Engineer: How does a small helical binder hold a surface where charged side chains crowd around greasy ones? The site is on an integrase from Nitrosopumilales, possibly a single domain of it, and mixes lysines, arginines and acids with leucines, isoleucines and a phenylalanine.

The target sequence is: MKTIDIHNSKKRIEYAKLTIQKRFSEDNSKTACRFLDRLRLDNKSHGRVANYAECIRRILEIKDDKKIQEWSKEDIEQIHKTIADSDYANSVKKDTLLALKRLSLCGSLEIIKF

The starting binder, 85 residues long, is: QADEIAFLLSLIIDVIEDDLRDDEDRRRDRDRRDRRRRRRRERLLRRARRLARFFQRASRNSRNAESKLRDLIEFLIEFKDVLFS

Predicted structure:
Amino acid sequence: MKTIDIHNSKKRIEYAKLTIQKRFSEDNSKTACRFLDRLRLDNKSHGRVANYAECIRRILEIKDDKKIQEWSKEDIEQIHKTIADSDYANSVKKDTLLALKRLSLCGSLEIIKF
Amino acid sequence: QADEIAFLLSLIIDVIEDDLRDDEDRRRDRDRRDRRRRRRRERLLRRARRLARFFQRASRNSRNAESKLRDLIEFLIEFKDVLFS
Repeated sequence: MKTIDIHNSKKRIEYAKLTIQKRFSEDNSKTACRFLDRLRLDNKSHGRVANYAECIRRILEIKDDKKIQEWSKEDIEQIHKTIADSDYANSVKKDTLLALKRLSLCGSLEIIKF
Repeated sequence: QADEIAFLLSLIIDVIEDDLRDDEDRRRDRDRRDRRRRRRRERLLRRARRLARFFQRASRNSRNAESKLRDLIEFLIEFKDVLFS
């Protein structure tokens, strides 16, 4: 029963990954794909991961000229403002802004050595 | 420096709050493992909020700044484990 829904969502995720890899810089595409892989390891549903992939596409359409790991507070706030001021539906804005926070954390914490 | 740390902590707080809301929506408090997972995140949330308040004020000469930086590092190690595992 749920196997068909999981299979469809898995295809959505793989298509989104290929789209990201085709459209965006190599460094940011790799970071985005690692982030999506980690969401599945954190037991997020395939549907939620597919939604995150769409959110990441929207984010990278705004800024891809700098590695995610190197985004400053000002960079993140500018992306946030662009999404908040957009014509997206409120639910899409909320999802995309949460994805921005998670992606930025993923990038920042990857380069911190303890 | 303190402003950047406070910003990082605000992102962390929002992510933990979302995780807790997601767990609540899925009724994941049913067994011991799920309750332990939830309690760990609640403790992390309280720690993050305390640190955020400190670093929001620490633009001035606050006592124990080095102790709070050590607390921050210990928090980040645990949160990174939660985030990446």

Analyst: It has to cover the greasy groups without leaving charges buried and unpaired. Every structure and outcome here is computed, not measured. Each variant is compared with the baseline, the best design so far.

Engineer: Would Ile12→Met with Arg28→Lys make a stronger or weaker candidate?

Analyst: Neither; the predictions are about level. In the binder's first helix, methionine rests against target Leu105 as isoleucine does, while loop position 28 has no lasting contact either way. The baseline stays.

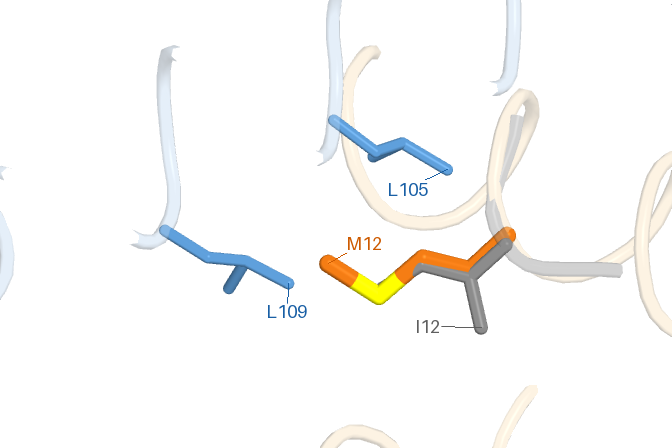
Ile12→Met near target Leu105 and Leu109, with the old side chain gray, the new one orange and target residues blue. Only one of the repeated predictions is pictured each time, with dashes for its possible hydrogen bonds; a bond that most other predictions lack is treated as absent in the text.

Engineer: Could Asp18→Asn with Phe79→Asn cost the binder some grip?

Analyst: No, the predicted grip barely changes. Asn18 keeps touching target Leu98 but gives up salt bridges to Arg48 and Arg102. Asn79, in the binder's third helix, leaves target Leu109. Those contacts appear dispensable here, but the baseline stays.

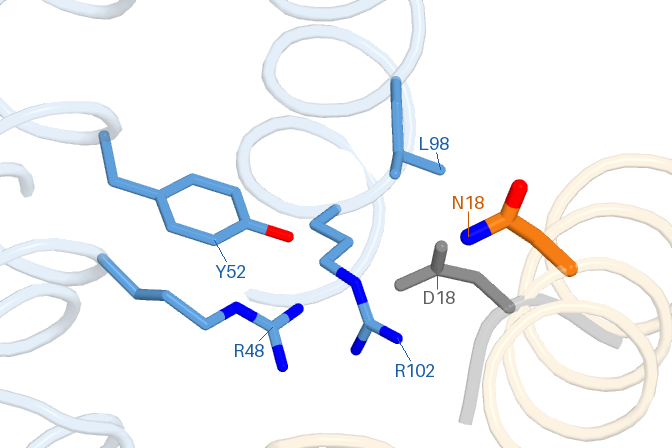
Asp18→Asn near target Arg48, Tyr52, Leu98 and Arg102.

Engineer: Does binding get worse or better with Leu11→Glu and Ile73→Asp?

Analyst: Worse, the model predicts, so both are dropped. Leu11 lies against target Lys101 and Leu105, which glutamate only grazes, and Asp73 loses isoleucine's contact with target Phe114. Both swaps put charge against hydrocarbon, a plausible cost.

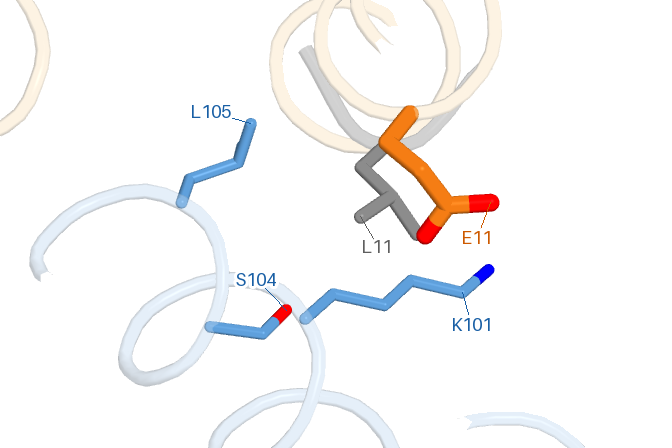
Leu11→Glu near target Lys101, Ser104 and Leu105.

Engineer: Is Asp19→Leu with Leu76→Arg a stronger or weaker candidate?

Analyst: Far weaker in the prediction, and not kept. Asp19 normally bridges target Lys44 and Arg102, and Leu76 sits against target Phe114. The variant finds no reliable binding position, so its contacts cannot be read. Either the lost acid or the added positive charge could be responsible.

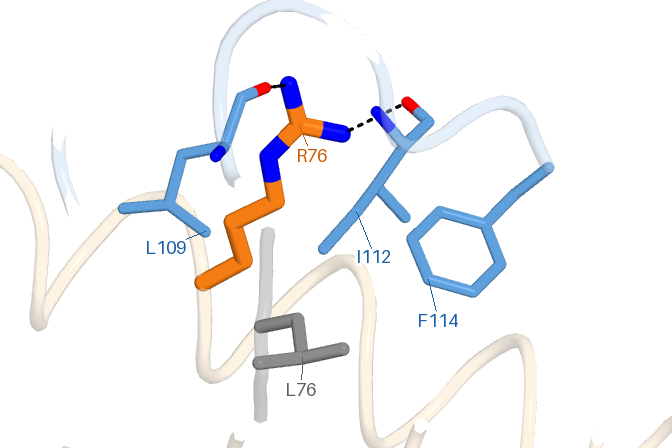
Leu76→Arg near target Leu109, Ile112 and Phe114.

Engineer: Could Lys80→Arg with Phe84→Met loosen the hold?

Analyst: No, the predicted hold tightens, making this the baseline. Near the third helix's end, Arg80 keeps lysine's hydrogen bonds to the backbone of target Leu109 and Ile112 and its contact with Phe114, and also leans on Leu109. Met84 retains target Arg38, Cys106 and Leu109, adds Glu110, and hydrogen-bonds to Arg38 through its backbone. The pair may simply fit more closely.

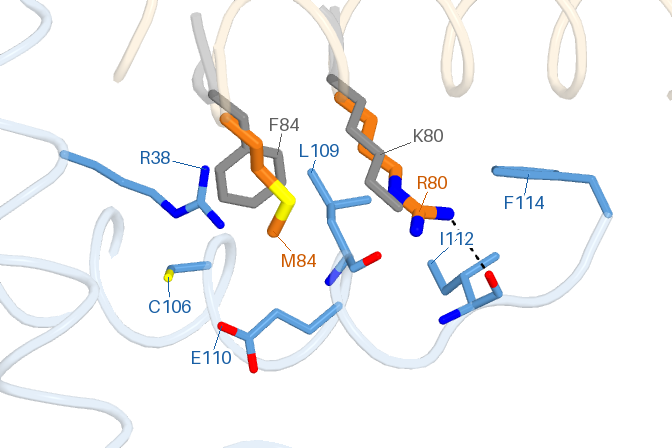
Phe84→Met and Lys80→Arg near target Arg38, Cys106, Leu109, Glu110, Ile112 and Phe114.

Engineer: Do Phe7→His and Arg37→Lys worsen or improve binding?

Analyst: Predicted binding is much worse, so the baseline stays. Phe7 covers target Lys73, Ile76 and Glu77, whereas the more polar histidine holds none steadily. In the binder's second helix, Lys37 loses arginine's salt bridge to target Asp42. Either loss could matter.

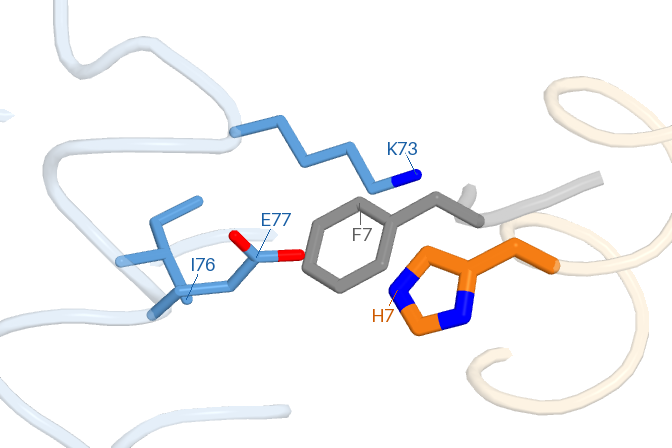
Phe7→His near target Lys73, Ile76 and Glu77.

Engineer: Stronger or weaker with Arg26→Pro and Phe79→Met?

Analyst: Stronger, by prediction, and both carry forward. Proline takes a positive loop charge away from target Arg48, perhaps easing repulsion. Yet Met79 only brushes target Leu109, where phenylalanine meets both Leu105 and Leu109, and other contacts disappear too. The contacts explain this gain poorly.

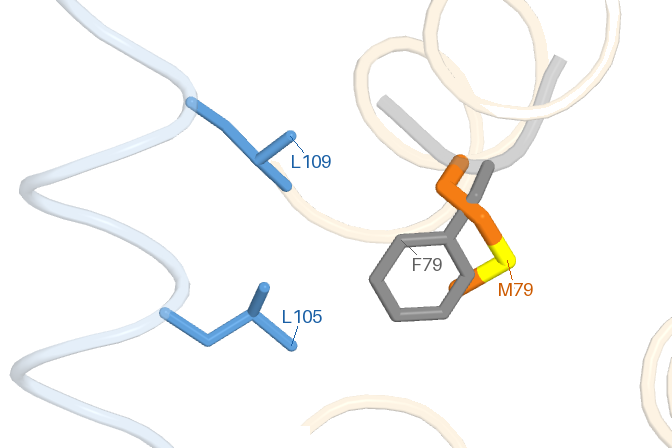
Phe79→Met near target Leu105 and Leu109.

Engineer: Could Asp19→Asn with Ile73→Leu cost some grip?

Analyst: Yes, the modelled grip loosens sharply, and neither is kept. Leu73 still meets target Phe114, but Asn19 trades two salt bridges for a hydrogen bond to target Arg102. Binder Arg37 also loses target Asp42. I suspect the missing charge at 19.

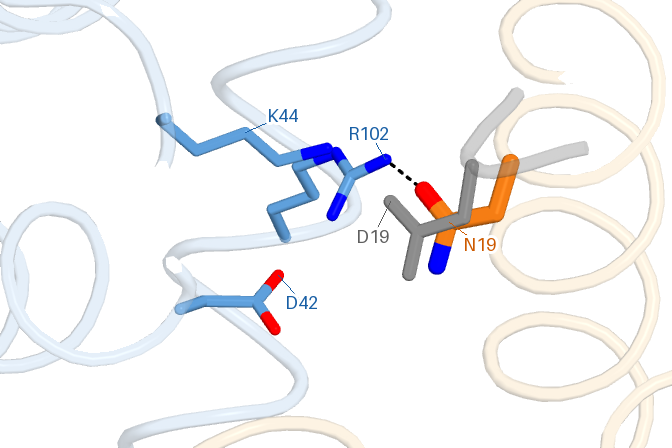
Asp19→Asn near target Asp42, Lys44 and Arg102.

Engineer: Is binding worse or better if Asp19→Asn comes with Ile77→Arg?

Analyst: Far worse, as computed, leaving the baseline unchanged. Arg77 preserves isoleucine's contact with target Phe114. Asn19 hydrogen-bonds to both target Lys44 and Arg102, while the Arg37 bridge again breaks. A neutral amide seems a poor substitute for an acid between two positive charges.

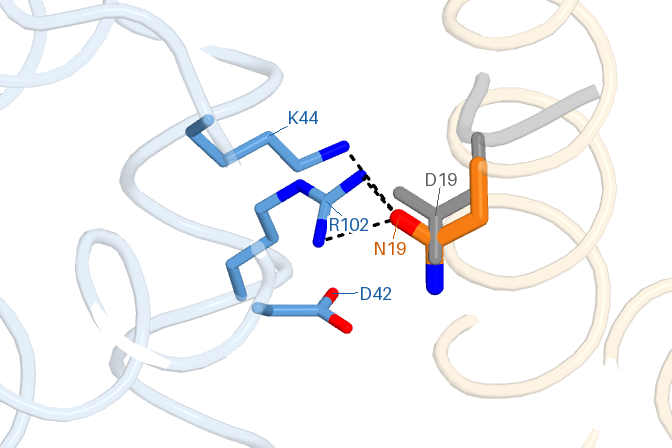
Asp19→Asn beside target Asp42, Lys44 and Arg102.

Engineer: Would Leu11→Met with Asn64→Asp be stronger or weaker?

Analyst: It is predicted stronger and becomes the baseline. Leu11 by now touches only target Lys101; the longer, flexible methionine also reaches Ile76 and Leu105. Neighbouring binder residues 7, 8 and 15 gain contacts too. Better filling is a plausible reason, though loop position 64 could contribute without touching the target.

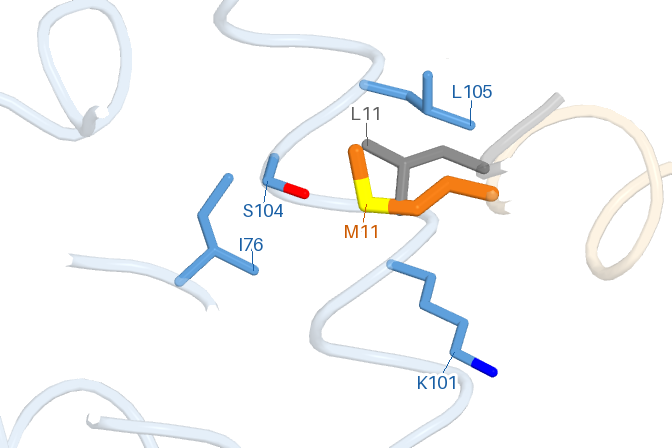
Leu11→Met near target Ile76, Lys101, Ser104 and Leu105.

Engineer: Could Ile12→Ala with Lys68→Gly weaken the hold?

Analyst: No, the computed hold improves, and this is the new baseline. Alanine still reaches target Leu105, and position 68 in the third helix stays clear of the target. Binder Asp3 gains a salt bridge to target Lys73, and binder Leu83 meets target Cys106. The helices may settle differently, but neither swap can be credited alone.

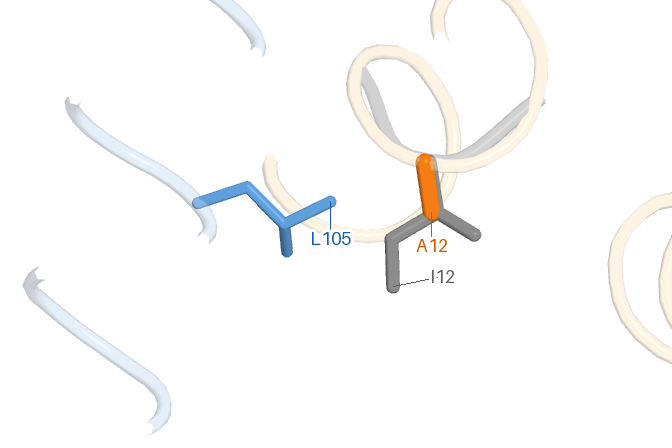
Ile12→Ala near target Leu105.

Engineer: Do Met79→Trp and Met84→His make binding worse or better?

Analyst: Much worse, the prediction says, so both are discarded. Trp79 makes fuller contact with target Leu105 and Leu109 than methionine does. His84, however, merely skims target Arg38 and loses Cys106, Leu109 and Glu110. The bulky ring may shift the helix, or histidine may suit that patch poorly.

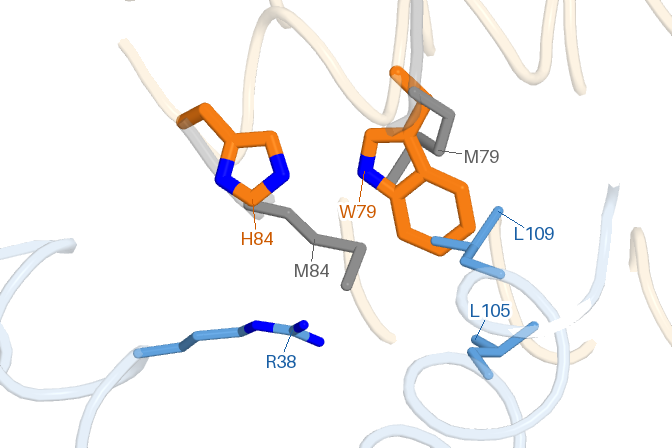
Met84→His and Met79→Trp near target Arg38, Leu105 and Leu109, with the old binder laid onto the new pose.

Engineer: Is Asp18→Leu with Leu76→Phe a stronger or weaker candidate?

Analyst: Weaker in the model, and not kept. Leu18 retains target Leu98 but loses the bridge to Arg48. Phe76 meets target Leu109 and Phe114 as leucine does, while binder Leu8 and Ala12 leave target Leu105. Since Asn18 is tolerated without that bridge, a greasy group beside arginine or extra bulk at 76 seems a likelier cause.

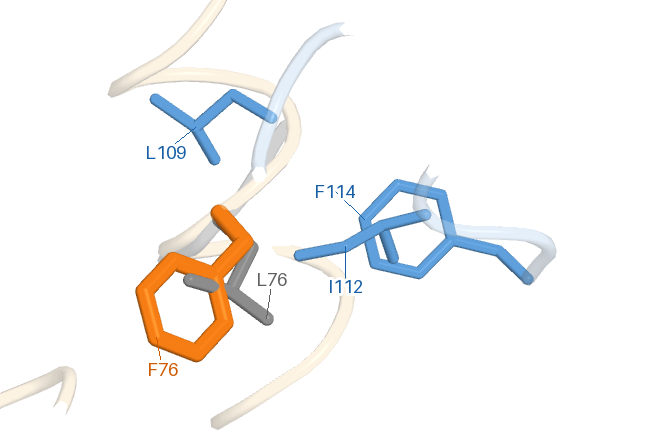
Leu76→Phe near target Leu109, Ile112 and Phe114.

Engineer: Could Met11→Phe with Leu83→Phe cost some grip?

Analyst: No, the expected grip is about the same, and the baseline stays. Phe11 meets target Ile76 and Lys101, as methionine currently does. Phe83 exchanges target Leu105 and Cys106 for Arg102. Both rings seem to fit without adding anything.

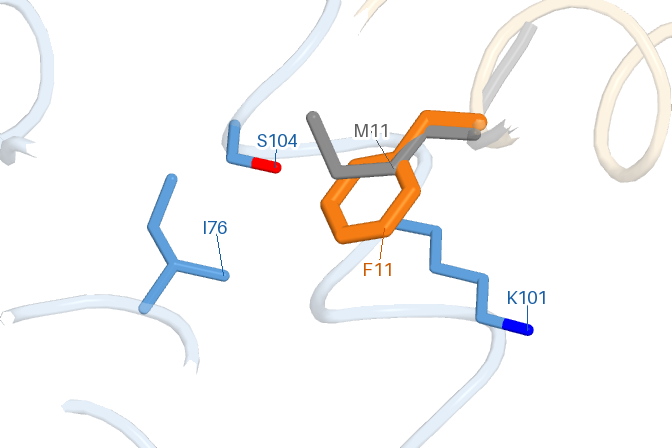
Met11→Phe near target Ile76, Lys101 and Ser104.

Engineer: Worse or better with Ile77→Val and Met79→Phe?

Analyst: Most likely neither, going by the prediction, so the baseline stands. The smaller Val77 still reaches target Phe114, and Phe79 restores contact with target Leu105 and Leu109. That hints that the earlier gain with Arg26→Pro owes little to methionine at 79.

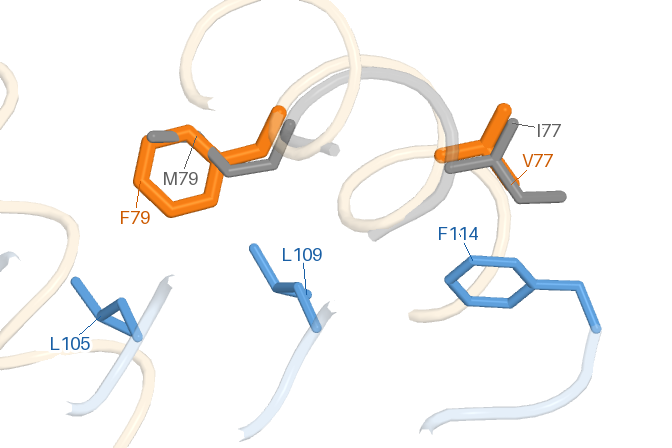
Met79→Phe and Ile77→Val near target Leu105, Leu109 and Phe114.

Engineer: Would Leu8→Tyr with Arg80→Ser be stronger or weaker?

Analyst: It is predicted roughly equivalent and is not adopted. Tyr8 moves from target Leu105 to Ile76. Ser80 loses target Phe114 and hardly reaches Leu109. Either a long side chain at 80 is optional, or other changes compensate, such as a new hydrogen bond from binder Arg28 to target Asn43's backbone.

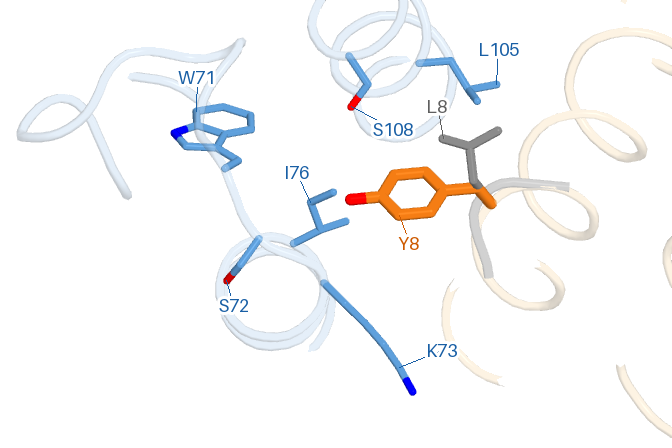
Leu8→Tyr near target Trp71, Ser72, Lys73, Ile76, Leu105 and Ser108.

Engineer: Could Asp22→Tyr with Met79→Trp loosen the grip?

Analyst: Yes, the predicted grip falls steeply, so both are dropped. Asp22 bridges target Lys44 and Arg48, while tyrosine makes no stable contact. Trp79 again lies against target Leu105 and Leu109, and binder Ala12 and Leu83 lose their contacts there. Lost charge pairing, crowding or both could explain it.

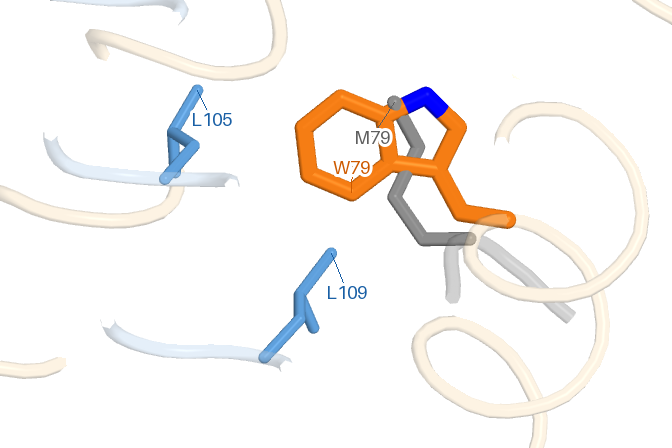
Met79→Trp near target Leu105 and Leu109.

Engineer: Does binding get worse or better with Asp19→Asn and Asp22→Glu?

Analyst: Far worse in the model, and the baseline stays. Glu22 preserves both bridges to target Lys44 and Arg48, but Asn19 is left with a hydrogen bond to target Arg102. Binder Asp18 switches from Arg48 to Arg102, apparently without making up the loss. Position 19 is again the main suspect.

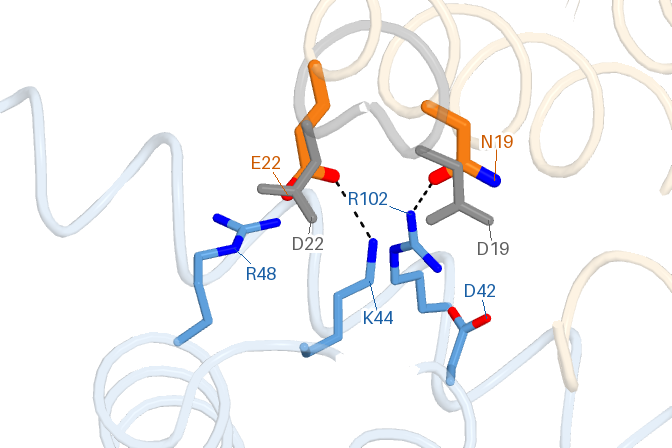
Asp19→Asn and Asp22→Glu near target Asp42, Lys44, Arg48 and Arg102.

Engineer: Is Asp14→Ser with Ile73→Leu a stronger or weaker candidate?

Analyst: Neither; predicted binding is similar, and the baseline remains. Ser14 replaces a salt bridge to target Lys101 with a hydrogen bond, and Leu73 keeps target Phe114. Leucine being tolerated here points further to Asn19 as the problem in their earlier pairing.

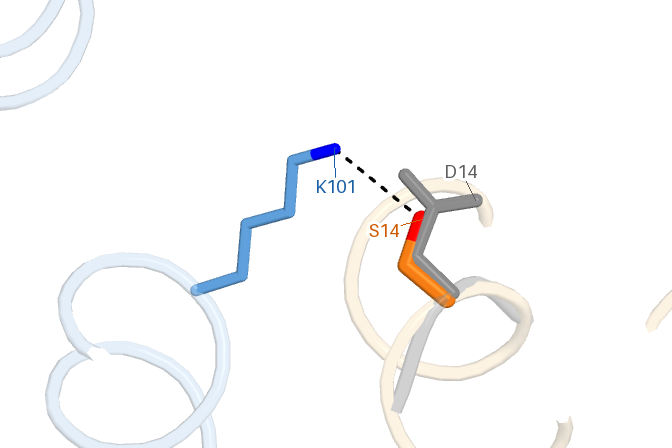
Asp14→Ser near target Lys101.

Engineer: Which design is best overall?

Analyst: The baseline carrying Leu11→Met, Ile12→Ala, Arg26→Pro, Asn64→Asp, Lys68→Gly, Phe79→Met, Lys80→Arg and Phe84→Met. Its predicted binding is far better than the start's, with a confidently modelled interface.

Its sequence is: QADEIAFLLSMAIDVIEDDLRDDEDPRRDRDRRDRRRRRRRERLLRRARRLARFFQRASRNSRDAESGLRDLIEFLIEMRDVLMS

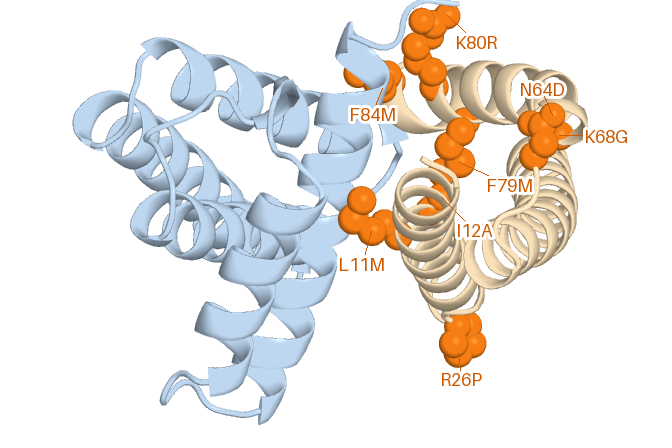
The whole final complex, with the target pale blue, the binder pale orange and side chains that differ from the start as orange spheres.

Engineer: What does this target want from a binder?

Analyst: The predictions favor acids facing target Lys44, Arg48 and Arg102. Binder Asp19 has the best support, since every variant lacking it fares far worse. An acid at 22 probably helps, as may Arg37 opposite target Asp42, while 14 and 18 tolerate small neutral polar residues.

They also favor nonpolar cover on both sides of the site. On the binder's first helix, that means Phe7 and methionine or phenylalanine at 11 against target Ile76, with Val15 and a residue as small as Ala12 against target Leu105. On its third helix, it means aliphatic residues at 73, 76 and 77 around target Phe114, and Met84 by target Cys106 and Leu109.

Swaps always come in pairs, so the warnings are inferences. The predictions favor keeping the charge at 19 and avoiding acids at 11 and 73, histidine at 7 and 84, arginine or phenylalanine at 76, leucine at 18, tyrosine at 22 and tryptophan at 79.